Target, a GCN5 acetyltransferase from Pseudomonadota (possibly one domain of the protein): MNEIAIRSTGLDDVQAVAEFHVRSWRHTYRNLAPPHAYAILDVPYRRKMWTRKLSADDRTLIVLVAETAGRIVGMGAAGGSSKPEYGGRGAIRSLYVDSDFKRRGIGRLLLSRLAIHLTNAKYRGAALSVVRENAPAIAFYRSLNGRQIGEYVDSGPVWQSHNLVFAWDDLASLVG

Starting design, a 63-residue minibinder: VSERWVKIIDSIIRYIYSQGLEKDFPSLYDRFGTVEEFLKLSGDDKKEVFEELIDLSGDTYDF

The predicted pose of the binder on its target:
């Protein structure tokens, strides 16, 4: 039985994280995102983005990966956000699980570890955005007692997605 | 930068200006008074400006 290990990431992980992020994003949004998003949000772009975020002196940021047999099968990030829709809560970002590894508790495990980080960073709650048409993700957040607190349309420029905002005001419930 | 990539960028930027949305993007609004000013850039310069545009959009692409 291959065990799943959760670990934090650094600059040495950027290529692998970028590759996983692109693969997972394209799969998740394959019938939802505009076609040009796949060309724009590619590995070089995501590598550059994660390099900037992981090079920044942002003590609130954590980027986790889930691994089995040296292969990344999940990722998640959390940190601060200036997004007014989050109401000062900590942000959960970029939460993905490889489609071949879903329904094995990896998403819940990543969320638990992200919630621990947000608690240690002194946030009282967590929030995230989810594309309205992403029904599986919405069902997952509702099953974890996430409460919809708002919605907004992304300004783009790549995709003006309609997003729902889910929140938890008891981080201990996500830690489990 | 590929010709296909440049065409995609041009299409997005034309849409932004046609809708008056450039005001929501400081990296466009502060630098280019018309879409034609952006379109005159080399492909490499367009890529650099567009990547900055996406990056400065903040938390928008964190999901």
């Amino acid at each position: 039985m291959n065990e799943i290990a959760i670990r934090s990431t650094g600059l040495d992980d950027v290529q692998a994280v970028a590759e996983f992020h692109v693969r997972s994003w394209r799969h998740t949004y394959r019938n939802l995102a505009p076609p040009h998003a796949y060309a724009i949000l590619d590995v070089p772009y995501r590598r550059k983005m994660w390099t900037r975020k992981l090079s920044a002196d942002d003590r609130t940021l954590i980027v986790l990966v889930a691994e089995t047999a040296g292969r990344i099968v999940g990722m998640g990030a959390a940190g601060g956000s200036s997004k007014p829709e989050y109401g000062g809560r900590g942000a959960i970002r970029s939460l993905y699980v490889d489609s071949d590894f879903k329904r094995r508790g990896i998403g819940r495990l990543l969320l638990s570890r992200l919630a621990i980080h947000l608690t240690n960073a002194k946030y009282r709650g967590a929030a995230l955005s989810v594309v309205r048409e992403n029904a599986p993700a919405i069902a997952f957040y509702r099953s974890l007692n996430g409460r919809q607190i708002g919605e907004y349309v992304d300004s783009g420029p790549v995709w003006q997605s309609h997003n729902l905002v889910f929140a938890w005001d008891d981080l201990a419930s996500l830690v489990g | 930068v590929s010709e296909r990539w440049v065409k995609i960028i041009d299409s997005i930027i034309r849409y932004i200006y046609s809708q008056g949305l450039e005001k929501d993007f400081p990296s466009l609004y502060d630098r280019f008074g018309t879409v034609e000013e952006f379109l005159k850039l080399s492909g490499d310069d367009k890529k650099e400006v567009f990547e900055e545009l996406i990056d400065l959009s903040g938390d928008t692409y964190d999901f």

The site on the target includes a helical region bearing H36, A39, I40, Y45 and the basic R46, K48 and R52, and a loop from D154 to S161 with nonpolar P157 and V158 at its centre. It also takes in the aromatic W25, Y29, Y96 and Y141. All structures and binding changes described here are predictions of a computational model, not experimental observations. Mutations always refer to the binder.

Round 1 tests D59→F, in the binder's C-terminal tail, and the predicted effect is negative. A small acid gives way to a bulky aromatic ring, but neither the starting design nor the variant is placed reliably on the target, so no contact explains the result.

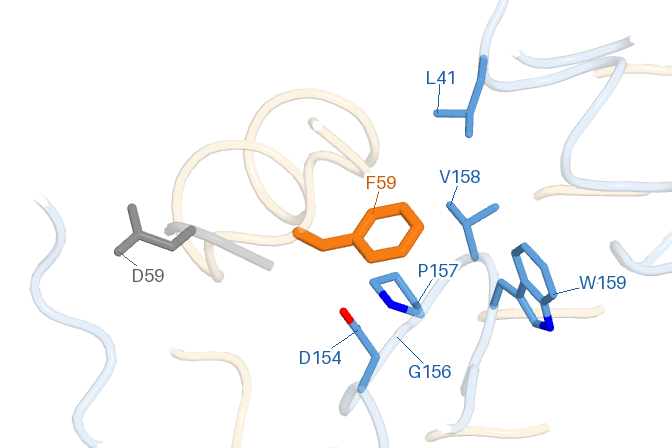
D59→F, with the old binder laid onto the new pose, showing the old side chain in gray, the new one in orange and target residues including D154, P157 and W159 in blue. These views use one predicted model apiece and draw its polar contacts as dashes; a bond that most other predictions lack is treated as absent in the text.

In round 2, F63→A leaves predicted binding about the same, and the starting design is retained. The terminal residue loses its ring, though with both poses uncertain this says little about its role in a well-defined complex.

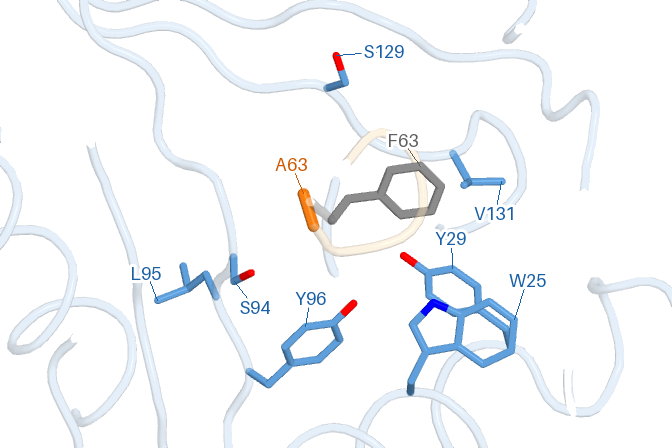
F63→A with target residues including W25, Y29, L95 and Y96.

Round 3 introduces I54→R in helix 4, which is expected to reduce affinity. Neither version has a dependable pose; one possibility is that a long, charged side chain is ill suited to a position that favors hydrocarbon.

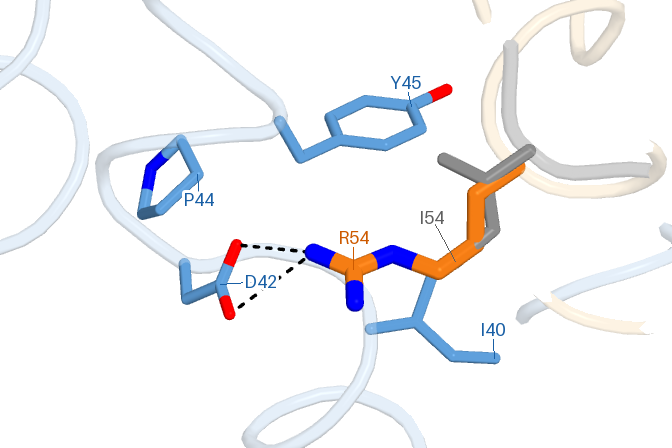
I54→R near target I40, D42, P44 and Y45, with the old binder overlaid on the new pose.

With D62→S in round 4, predicted affinity is essentially unchanged, and the mutation is not kept. Removing one negative charge from the tail leaves the binding mode unresolved.

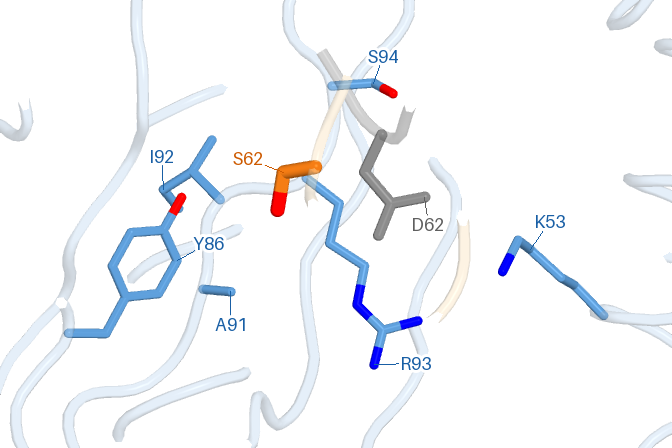
D62→S with target residues including K53, R93 and S94.

The round 5 variant, F50→A, is a poorer predicted binder. Helix 4 loses a large nonpolar surface that could serve either the fold or the interface, and the uncertain poses cannot distinguish the two.

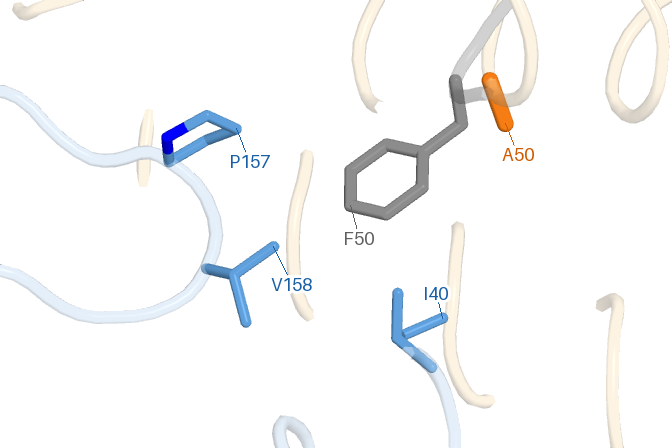
F50→A beside target I40, P157 and V158.

Round 6 makes L53→K, one turn along the same helix, and the variant is predicted to bind worse. Exchanging a hydrophobic side chain for a charged one may cost packing, although no contacts can be assigned.

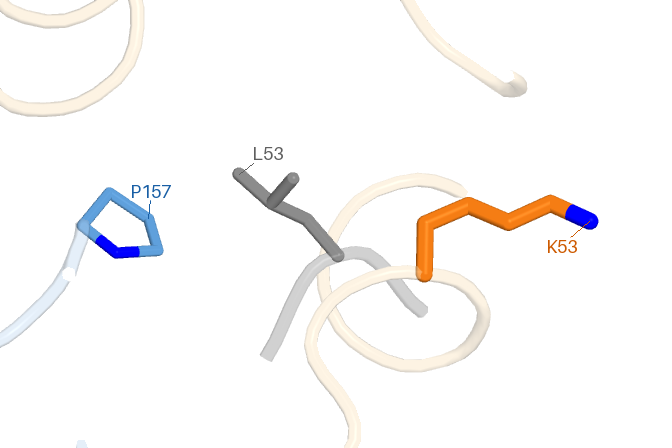
L53→K beside target P157.

In round 7, I8→Y in helix 1 has a negative predicted effect. Tyrosine is larger and more polar than isoleucine, but the binder's placement is too doubtful to show whether either property is responsible.

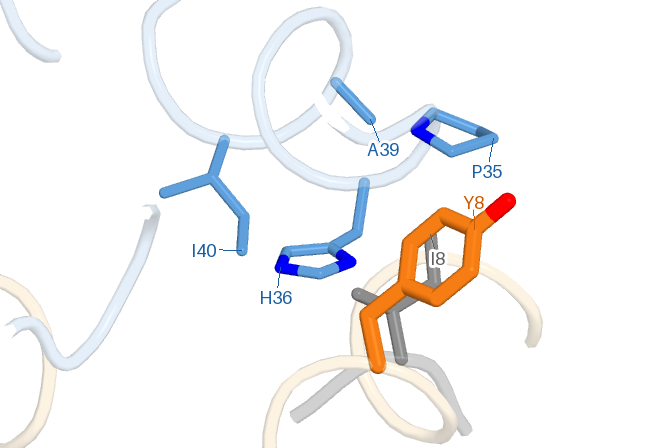
I8→Y with target P35, H36, A39 and I40.

Round 8 tries L53→Y, which is expected to reduce affinity. There is still no settled pose, but the similar outcomes for lysine and tyrosine suggest a preference for a medium-sized aliphatic residue.

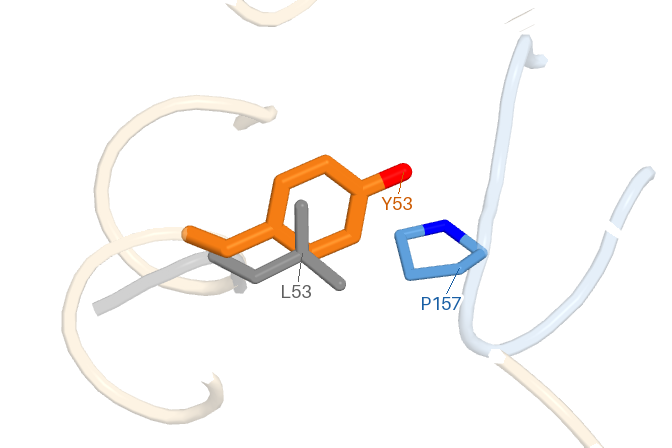
L53→Y beside target P157.

For I54→V in round 9, the predicted effect is neutral, and the starting design remains the best design so far. Valine is one carbon smaller but still branched and nonpolar, which may be why it is tolerated where arginine is not. The pose remains undetermined.

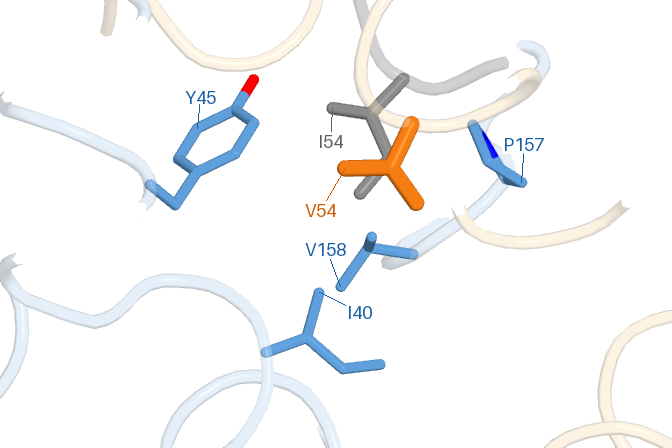
I54→V with target I40, Y45, P157 and V158.

Round 10 places Y15→Q in helix 1, and the modelled interface improves. The binder now adopts a defined pose, in which its Q15 just grazes target Q160. A slimmer, flexible amide may suit this polar spot better than a ring, though so light a contact hardly explains the gain. The mutation is carried forward.

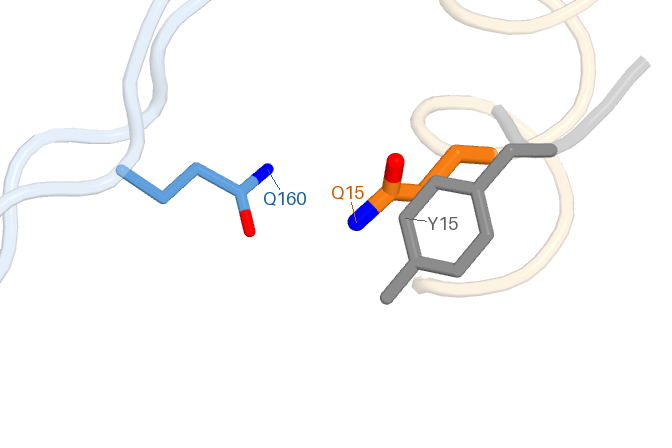
Y15→Q beside target Q160.

Adding Y61→E in round 11 gives a poorer predicted binder than Y15→Q alone. Binder Y61 has no persistent target contact beforehand, yet with glutamate the pose becomes uncertain again. Extra charge in an already acidic tail may be unfavorable, but no specific lost interaction accounts for the result.

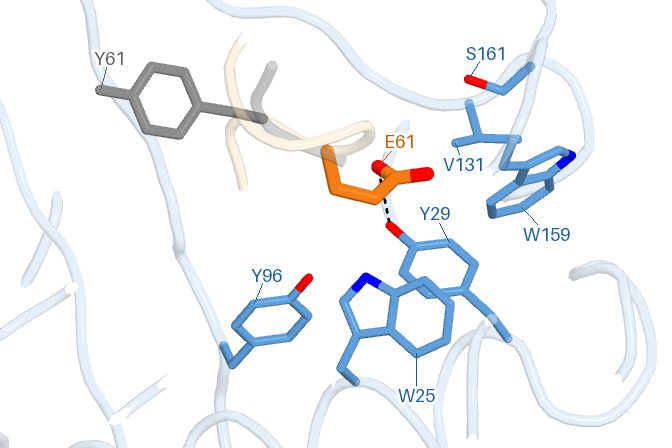
Y61→E near target residues including W25, Y96 and W159, with the old binder overlaid on the new pose.

Round 12 repeats D59→F, now in the Q15 background, and the variant is predicted to bind far worse. Binder D59 lightly brushes target G80, S81, K83 and R93, whereas the phenylalanine variant has no reliable placement. A large hydrophobic group plausibly fits poorly in these polar surroundings.

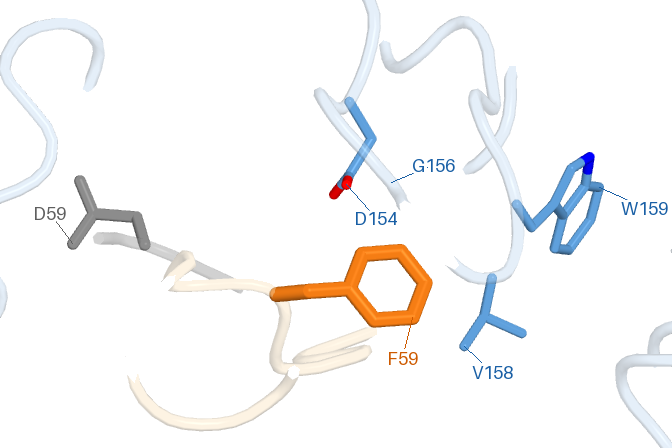
D59→F near target D154, G156, V158 and W159, with the old binder overlaid on the new pose.

In round 13, W5→I in helix 1 is expected to enhance affinity. Tryptophan rests against target I40, while isoleucine contacts both A39 and I40, suggesting that a compact side chain better fits this small nonpolar patch. Elsewhere, binder D55 and D62 come to lie against target R52 and R93, respectively, and binder S57 hydrogen-bonds to the backbone of target G156. Binder I12 and I16 lose their packing with target H36 and P157, and binder Q19 loses its hydrogen bond to target Q160. The gain may therefore reflect this wider rearrangement. The best design so far becomes W5→I/Y15→Q.

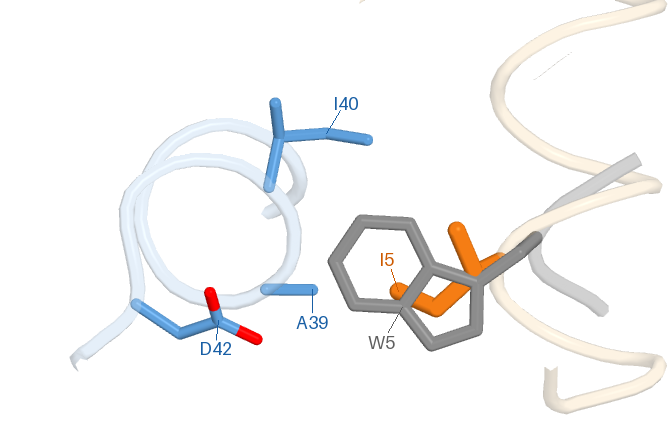
W5→I with target A39, I40 and D42.

Round 14 tests L53→F, and the modelled interface deteriorates. Both side chains lie against target P157, but binder F25 loses its own contact with that proline, and the hydrogen bond from binder S57 to target G156 disappears. Binder E51 also approaches the like-charged target D42. A new salt bridge from binder D62 to target R93 and a hydrogen bond from the binder's F63 backbone to target H21 apparently do not compensate. The ring may crowd its neighbours around the proline, and leucine is retained.

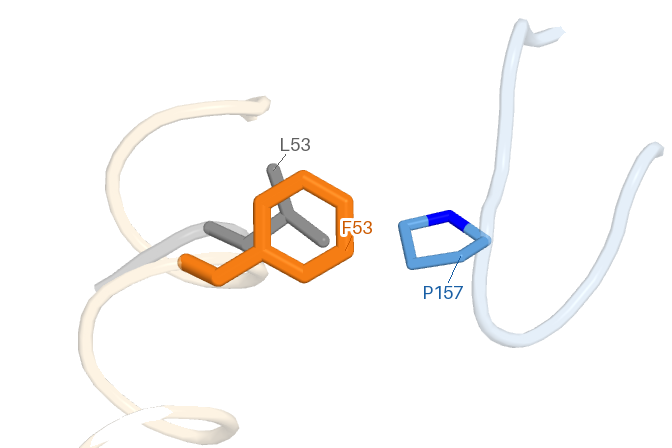
L53→F beside target P157.

With I12→L in round 15, the design is predicted to bind far better. Isoleucine at this helix 1 position only skims target H36 and P157; leucine settles against H36, and the pose shifts. Binder Q15 and Q19 now both hydrogen-bond to target Q160, and binder I16 regains target P157. In exchange, binder D55 and D62 lose their packing with target R52 and R93, and the binder's Y61 backbone loses a hydrogen bond to target R46. Because the two residues are isomers, shape is the likely cause: branching one carbon farther from the backbone may let the helix seat more closely. The mutation is kept.

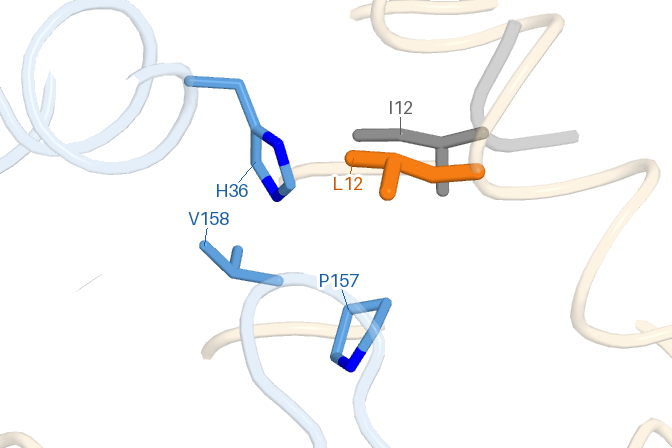
I12→L with target H36, P157 and V158.

Round 16 introduces D59→Q, with no appreciable change in predicted affinity. Aspartate makes only marginal contact with target K83 and R93, whereas glutamine hydrogen-bonds to target D154 and the G156 backbone and lies against G156 and P157. These additional contacts bring no net benefit, perhaps because polar groups must shed water to form them, and D59 stays.

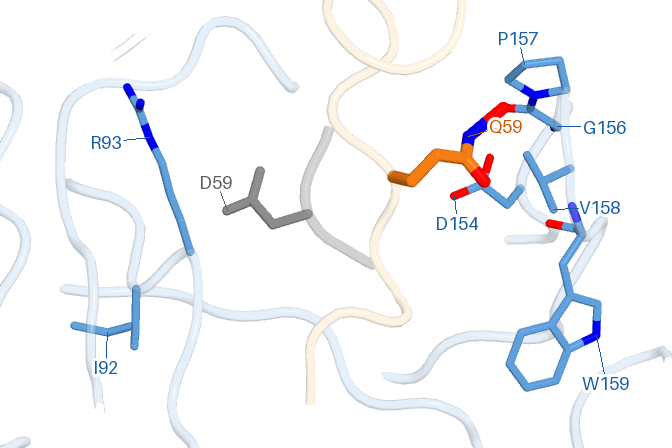
D59→Q with target residues including R93, D154, G156 and P157.

The best design overall is W5→I/I12→L/Y15→Q, a far better predicted binder than the start, with a confidently modelled interface: VSERIVKIIDSLIRQIYSQGLEKDFPSLYDRFGTVEEFLKLSGDDKKEVFEELIDLSGDTYDF

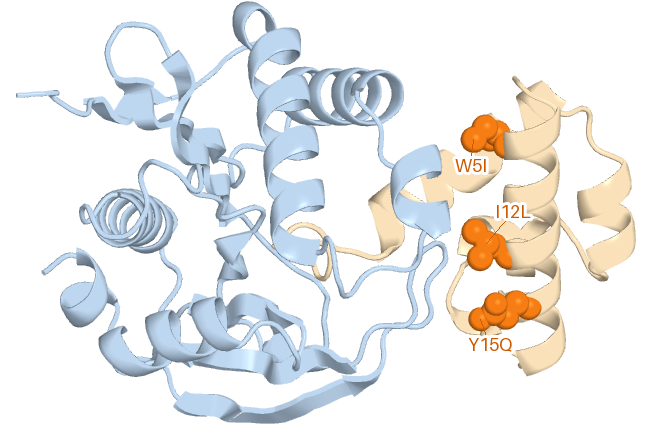
The whole final complex, with the target in pale blue, the binder in pale orange and the side chains of W5→I/I12→L/Y15→Q as orange spheres.

Against this target, the predictions favor a helix 1 face that runs from aliphatic to polar. Binder I5, I8 and L12 together cover target H36, A39 and I40, binder I16 meets target P157, and the amides of binder Q15 and Q19 hydrogen-bond to target Q160. Aromatic residues fare worse at binder positions 5, 8 and 15, and leucine is strongly preferred to isoleucine at 12.

On helix 4, they favor hydrophobic F50, L53 and I54, all of which contact target P157, with F50 and I54 also reaching target V158. Valine is tolerated at 54. Nearby, binder E51 and D55 form salt bridges with target K48 and R52, while binder L21, D24 and F25 engage target S155, although no mutation tests these positions.

In the tail, binder Y61 lies against target W25, L41 and W159. Binder D62 pairs with target R46 and binder F63 contacts target L95 and Y141, but their importance is uncertain, since their neutral substitutions come from designs without a defined pose. Position 59 accepts either aspartate or glutamine. The changes to avoid in helix 4 and the tail, according to the predictions, are alanine at 50, a positive charge at 53 or 54, an aromatic ring at 53 or 59, and glutamate at 61.